# Side-chain edits in a minibinder against a bacterial glyoxalase-like domain protein

A tryptophan sits on one strand of this bacterial glyoxalase-like domain protein, forming a hydrophobic pocket with nearby leucines and tyrosines. The site also includes an exposed strand edge and a loop rich in polar residues.

Target sequence: MQVHYLEFVTPDVDIVCATLSELHGVTFGTGDPALGNARTATLAGGGKIGVRAPMHESESPIVRPYVLVDDIDAAVTSAEAAGGQVALAPMELPGHGKCAIFFQGGIQHGLWQV

The 68-residue minibinder meets this surface mainly through its first two helices.

Starting sequence: NKKEKEKELKRKKKKARKAIRSVVSFAKKNGISKQEALDVFYAAVAFIFGGAEGAEEMFEEFEKELNQ

Co-folded model of the target and the binder:
């Protein structure tokens, strides 16, 4: 299992980036338009962490992992069969693959196909 | 050029409207909170638009659909 993208949503983007850089020795870039202007750092396993501002004042701060999958349509089907509830069906991200979001256990689960 | 930017925005809005239908349908079917539905839609907006700029109409459409 590999986390492909670890999404941090926070109004305090630069403070959180500075904290993570200090604690874990990662280097954050400038905003990436493909990821909601998230500042990103590369994870040792080849995935990314991204820290972005809310898209709207109503957006809750959250940490959302996106797990790498070989076939996102099959993964969504398996998640539903396991009792998960798909909230965002596989959505194409030009140049980045596809993502989906499902709910189970009171938390959001991201899926990512490259 | 301006014409290519308008086509791209139209494509982004079309994708966002598809996401609106998916999230609203999920929220009504499964009884999740309005806040949970909002948070999923905002994640979709982040990926589609890269920021809040140009997405204002979609926020209004989403809230309208969610409240029907």
């Amino acid at each position: 299992m590999q986390v492909h993208y670890l999404e941090f949503v926070t109004p305090d983007v630069d403070i959180v980036c500075a904290t993570l850089s200090e604690l874990h020795g990662v280097t954050f870039g400038t905003g990436d338009p493909a990821l909601g202007n998230a500042r990103t750092a590369t994870l040792a396993g080849g995935g990314k962490i991204g820290v972005r501002a809310p898209m709207h004042e109503s957006e809750s701060p959250i940490v959302r992992p996106y797990v790498l999958v070989d076939d996102i349509d099959a993964a969504v089907t398996s998640a539903e069969a396991a009792g998960g509830q798909v909230a965002l069906a596989p959505m194409e991200l030009p140049g980045h693959g596809k993502c989906a979001i499902f709910f189970q256990g009171g938390i959001q689960h991201g899926l990512w196909q490259v | 050029n301006k014409k290519e930017k308008e086509k791209e925005l139209k494509r982004k809005k079309k994708k966002a409207r598809k996401a609106i239908r998916s999230v609203v349908s999920f929220a009504k079917k499964n009884g999740i909170s309005k806040q949970e539905a909002l948070d999923v839609f905002y994640a979709a907006v982040a990926f589609i638009f890269g920021g809040a700029e140009g997405a204002e109409e979609m926020f209004e459409e989403f809230e309208k659909e969610l409240n029907q």

All structures and binding outcomes here are computed, and none is measured. Each variant is compared with the parent sequence, the best design up to that point.

## 1. F47→L + F59→I

If F47→L + F59→I is introduced, the predicted verdict for binding is improvement. On helix 2, binder F47 reaches target Y5, L35, Y66, M91, L93, C99 and W112, while leucine keeps only L35, L93 and W112. On helix 3, binder I59 grazes target M55 and H56, where phenylalanine rested. Smaller side chains may seat more comfortably, but neither edit is tested alone. Both carry forward.

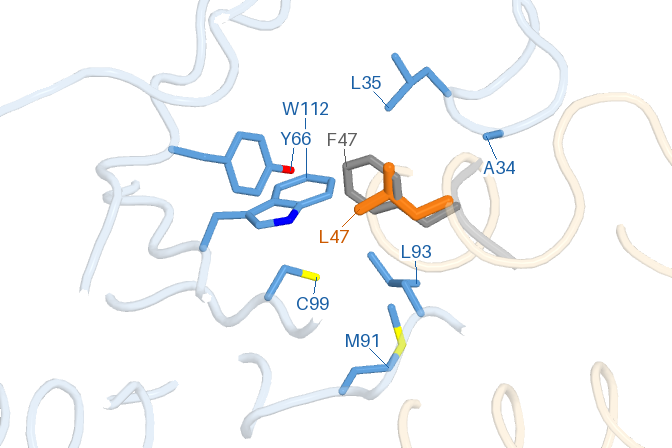
F47→L, with the old side chain gray, the new one orange, and target residues including L35, L93 and W112 blue. Dashes in these pictures mark polar contacts in a single prediction; only those that persist from model to model count as bonds in the text.

## 2. F26→T + Q35→R + A44→L

Annotation for F26→T + Q35→R + A44→L: probably a neutral change in predicted binding. On helix 1, T26 keeps target V86 and A87 but loses Q85 and F103. On helix 2, R35 drops the hydrogen bond to target S60, and L44 trades target M91 for L93. New contact between binder A19 and target M91 may offset some of the losses. The parent sequence stays.

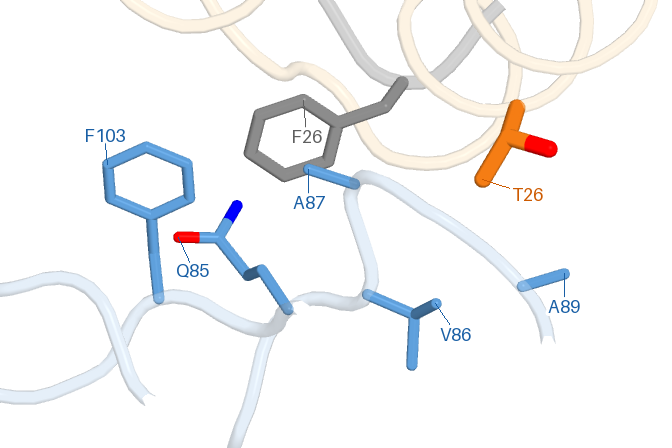
F26→T beside target Q85, V86, A87 and F103.

## 3. Y42→F + A44→L

Y42→F + A44→L is predicted to make the binder hold the target far less well. On helix 2, F42 still lies against target M55, H56 and E59, but lacks the hydroxyl that bonded to H56 and S58. Binder L44 keeps alanine's neighbors, target L88 and M91, while binder S22 loses its bonds to the target strand edge. Uncompensated polar losses may explain the drop. Neither edit is kept.

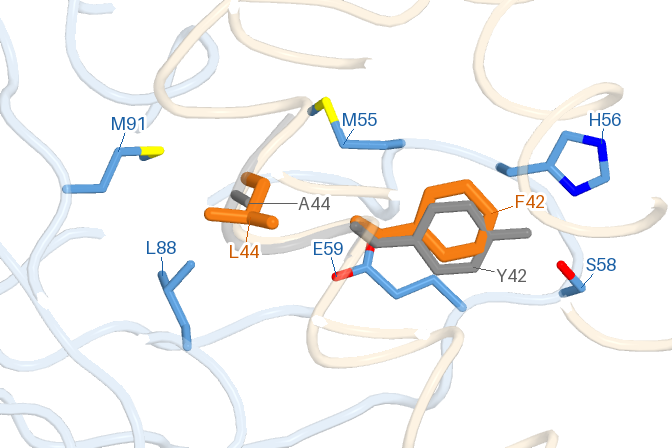
Y42→F + A44→L with target H56, S58, L88 and M91.

## 4. D39→A + I48→T

In the prediction, D39→A + I48→T appears to compromise binding severely. Binder D39, on helix 2, hydrogen-bonds to the side chain and backbone of target S60, which alanine's methyl cannot do. Binder T48 still meets target M91, but binder K15 lets go of target M91 and E92. The lost polar anchor is a plausible cause, though threonine may contribute. The parent sequence stands.

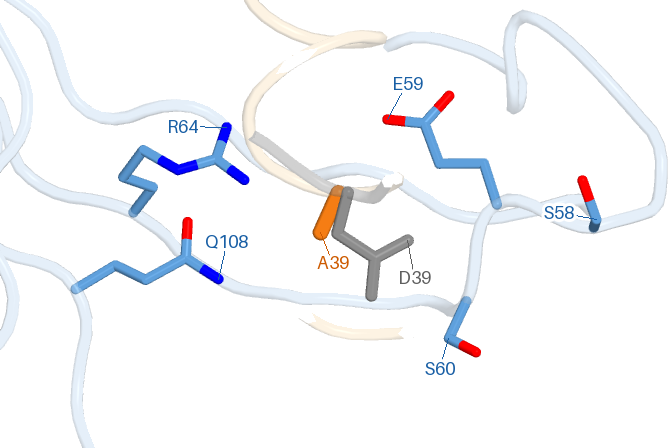
D39→A near target S58, E59, S60 and R64.

## 5. F26→Y + D39→E

For the binder carrying F26→Y + D39→E, modelled association is disfavored relative to the parent sequence. Binder Y26 adds hydrogen bonds to the backbone of target Q85 and V86 but leaves F103. Binder E39 keeps the bonds to target S60, yet its longer side chain brings negative charge close to target E59. That repulsion may outweigh the gains. Both edits are dropped.

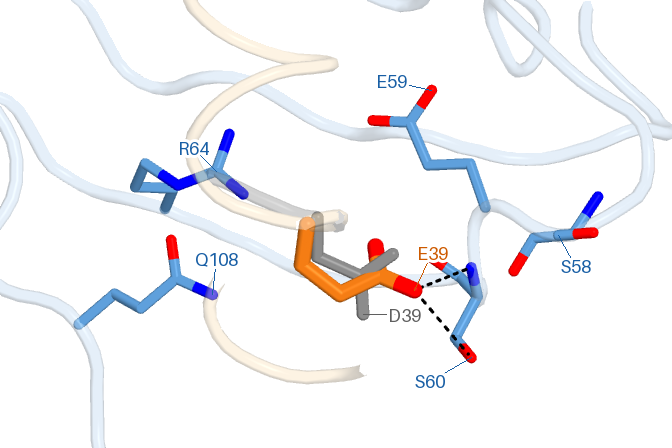
D39→E beside target E59, S60 and R64.

## 6. F26→M + I48→P

With F26→M + I48→P, the computed verdict for binding is a large impairment. Binder M26 loses target Q85 and F103, and binder P48 only brushes target M91. Binder K15 again releases target M91 and E92. Proline lacks a backbone NH and may distort the end of helix 2, although its effect is not isolated. The parent sequence is unchanged.

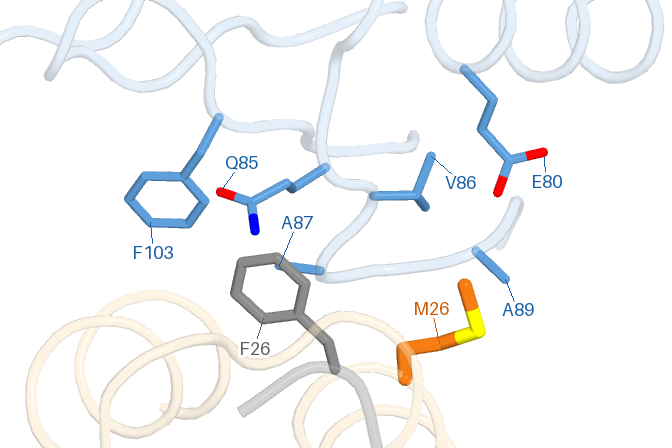
F26→M facing target Q85, V86, A87 and F103.

## 7. F26→Y + Y42→L

Annotation for F26→Y + Y42→L: probably a better binder, as modelled. Binder L42 retains contact with target M55, H56 and E59 without tyrosine's hydrogen bonds. Binder Y26 covers only target V86 and A87, while binder N30 gains a bond to the target V86 backbone and binder I32 reaches target A87. The contacts do not clearly explain the gain, but they suggest that hydrogen bonds from position 42 are dispensable. Both edits enter the parent sequence.

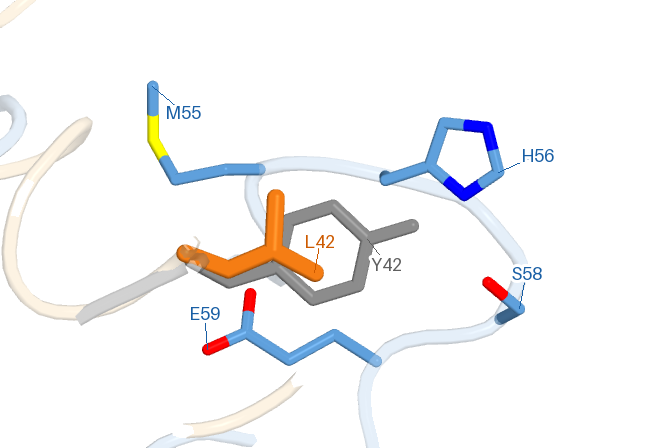
Y42→L against target M55, H56, S58 and E59.

## 8. E36→I + V40→I + L47→F

E36→I + V40→I + L47→F, all on helix 2, is expected to make the design bind worse. Binder I36 meets target F103, as glutamate did. Binder I40 keeps target A87 and I101 but exchanges L88 and F103 for Q108. Binder F47 regains its wide reach around target W112, so a longer list of pocket neighbors does not guarantee a better design. None of the edits is kept.

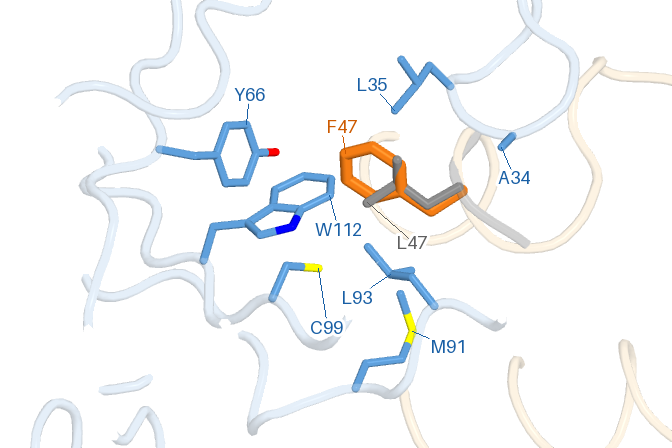
L47→F among target L35, Y66, M91, L93, C99 and W112.

## 9. Y26→F + E36→P + L42→D

With Y26→F + E36→P + L42→D, predicted association is on par with the parent sequence. Binder F26 recovers target Q85 and F103, and binder P36 still touches F103. Binder D42 hydrogen-bonds to target H56 but sits near the like charge of target E59. Better aromatic packing and charge repulsion may cancel. The parent sequence stays.

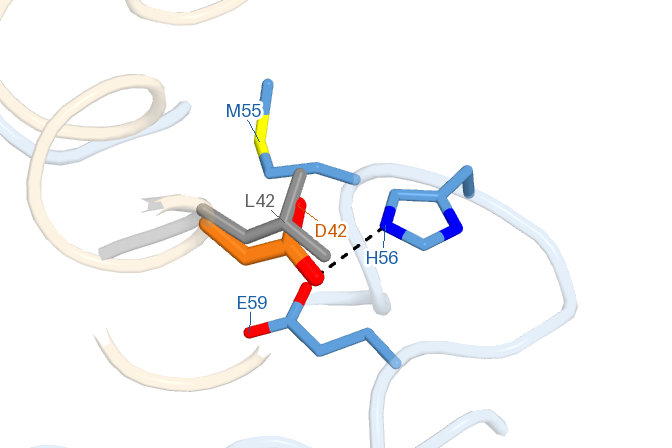
L42→D next to target M55, H56 and E59.

## 10. E36→I + V40→I

In the model, E36→I + V40→I appears to compromise binding. As in variant 8, binder I36 rests on target F103, and binder I40 shifts from target L88 and F103 toward Q108. Binder N30 loses its bond to the target V86 backbone. The pair fares worse even with L47 retained, so phenylalanine is not needed to explain variant 8. The parent sequence holds.

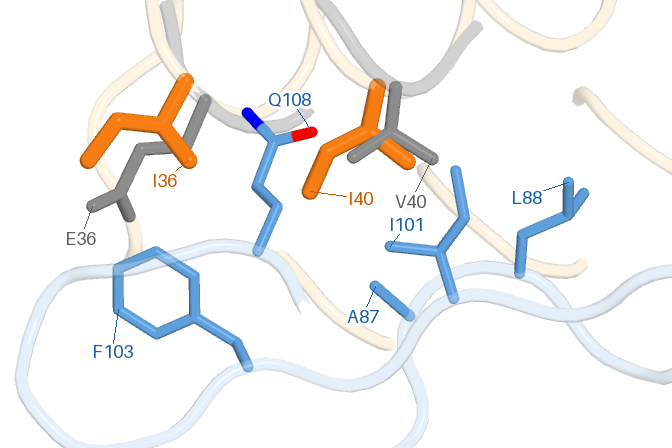
E36→I + V40→I with target A87, L88, I101, F103 and Q108.

## 11. K15→M + L38→P + G50→S

If K15→M + L38→P + G50→S is introduced, the predicted verdict is impairment. On helix 1, M15 contacts target L93 and P94 but cannot make lysine's hydrogen bond to the target E92 backbone. Binder P38, like leucine, hardly reaches target S58, while S50 in the binder's loop settles against target P33. The lost bond or a proline inside helix 2 could be responsible. Nothing carries forward.

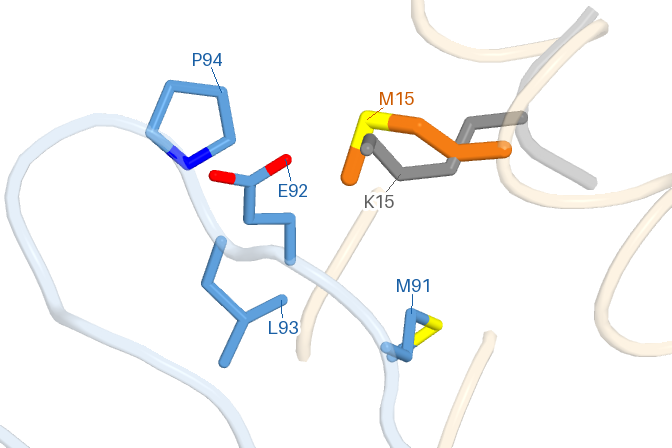
K15→M near target M91, E92, L93 and P94.

## 12. N30→M + L42→F + L47→M

Annotation for N30→M + L42→F + L47→M: probably a far worse binder, by prediction. On helix 1, M30 still touches target Q85 but loses the hydrogen bonds to Q85 and V86. Binder F42 has the same partners as leucine, and binder M47 gains target Y5 and Y66 while leaving L35. Both variants with F42 fall far, hinting at a poor fit, though other edits accompany it each time. The parent sequence stands.

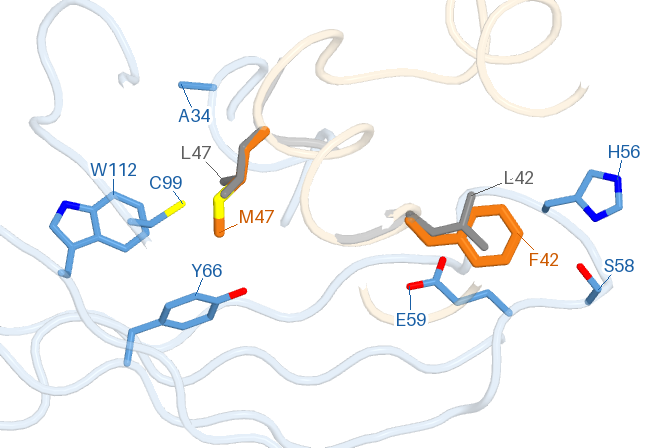
L42→F + L47→M with target H56, E59, Y66 and W112.

## 13. Y26→F + E36→I + V40→I

Y26→F + E36→I + V40→I is predicted to make the design bind better. Binder F26 spans target Q85, V86, A87 and F103. The isoleucines repeat their contacts from variant 10, and binder S22 and V23 again bond to the target strand edge. Only Y26→F separates the two variants, so it earns the credit in this background. Without the hydroxyl, the ring may fit more closely against target F103. All three edits join the parent sequence.

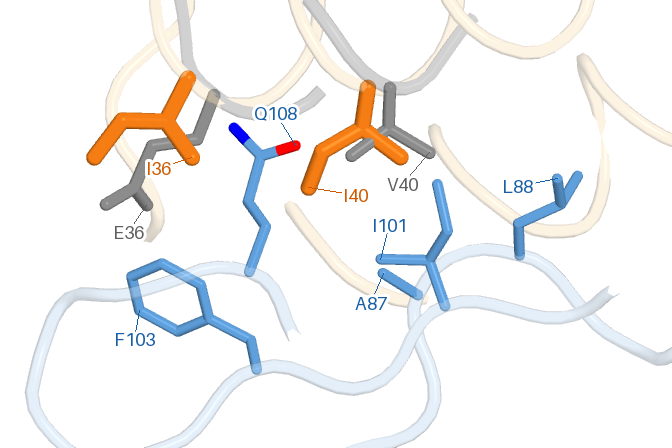
E36→I + V40→I beside target A87, I101, F103 and Q108.

## 14. A19→M + A43→W

As computed, A19→M + A43→W appears to weaken binding greatly. On helix 1, M19 only skims target L88, as alanine did. On helix 2, W43 fills the space by target E7, R52, R64 and Y66 and hydrogen-bonds to Y66. Binder S22 and V23 lose their strand-edge bonds, suggesting that the added bulk pushes helix 1 out of position. Neither edit is kept.

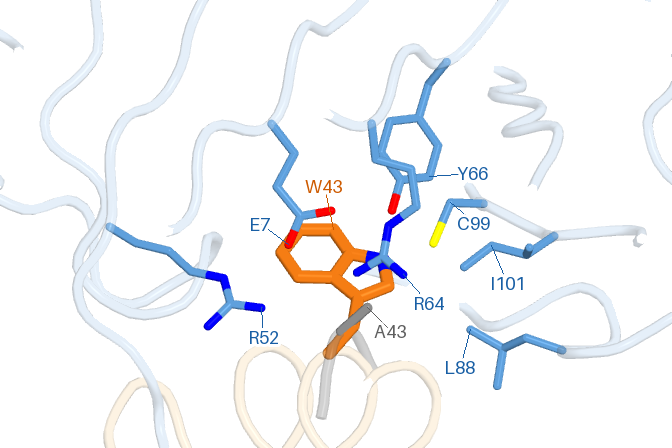
A43→W among target E7, R52, R64 and Y66.

## 15. N30→M + D39→R

For the binder carrying N30→M + D39→R, predicted association is disfavored relative to the parent sequence. Binder M30 gives up the hydrogen bond to target Q85. Binder R39 leaves target S60 for I62, and its side chain cannot accept hydrogen bonds as aspartate does. Either polar loss could account for the result. The parent sequence stays.

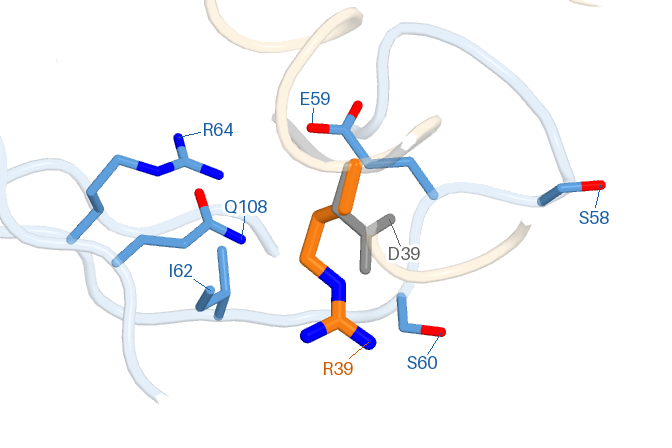
D39→R near target E59, S60, I62 and R64.

## 16. V23→A + L47→F

With V23→A + L47→F, the modelled verdict for binding is impairment. On helix 1, A23 keeps the backbone bond to target A87 but no longer reaches L88. Binder F47 again adds target Y5, Y66, M91 and C99. Lost valine packing, a crowded pocket or both may be at work. Both edits are dropped.

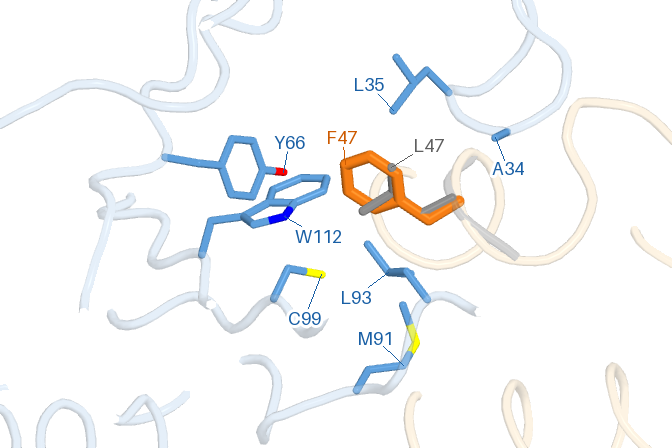
L47→F with target L35, Y66, M91, C99 and W112.

## 17. A19→L + I32→F

Annotation for A19→L + I32→F: probably a far worse binder in the prediction. Binder L19 makes fuller contact with target L88, and F32, in the loop after helix 1, adds target Q85 to its contact with F103. Binder S22 and V23 lose their strand-edge bonds, as in variant 14, which also enlarges position 19. Extra bulk may again displace helix 1. The parent sequence is retained.

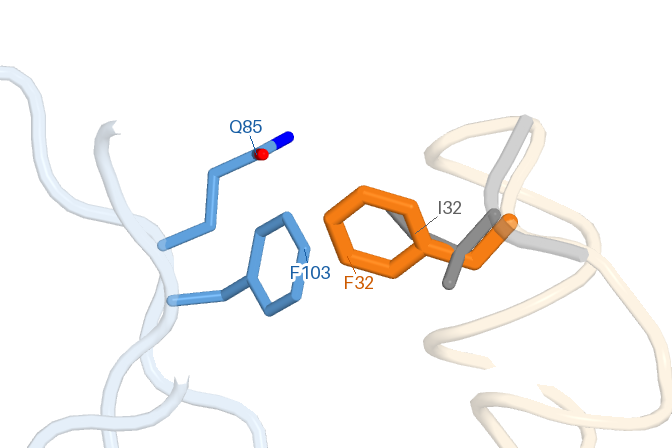
I32→F beside target Q85 and F103.

## The final design

Variant 13 is the overall best. It carries E36→I + V40→I + Y42→L + F47→L + F59→I relative to the start, with position 26 back at phenylalanine. Its predicted binding is far better than the start's, and its interface is modelled with confidence.

Final sequence: NKKEKEKELKRKKKKARKAIRSVVSFAKKNGISKQIALDIFLAAVALIFGGAEGAEEMIEEFEKELNQ

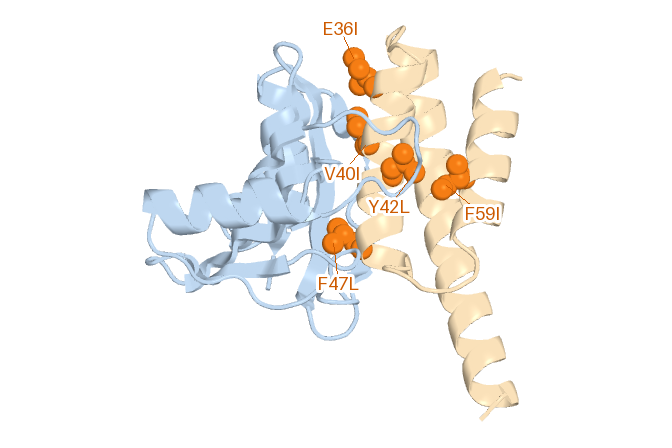
The final complex, with the target pale blue, the binder pale orange and side chains that differ from the start as orange spheres.

## What this target wants from a binder

Along helix 2, the predictions favor medium aliphatic side chains: L47 in the pocket at target W112, and L42 against target M55, H56 and E59, though each arrives with another edit. They also favor a short hydrogen-bond acceptor, D39, at target S60. Binder I36 and I40, by target F103 and I101, are favored with F26 but not with Y26.

On helix 1, the favored design lays F26 across target Q85 to A87 and F103, with hydrogen bonds from binder S22, V23 and N30 along that edge. Binder K15 bonds to the target E92 backbone and, with binder I48, covers target M91.

Judging from combined edits, the predictions argue against bulk at binder positions 19, 32 and 43, phenylalanine at 42 or 47, proline at 38 or 48, and replacing N30 or D39.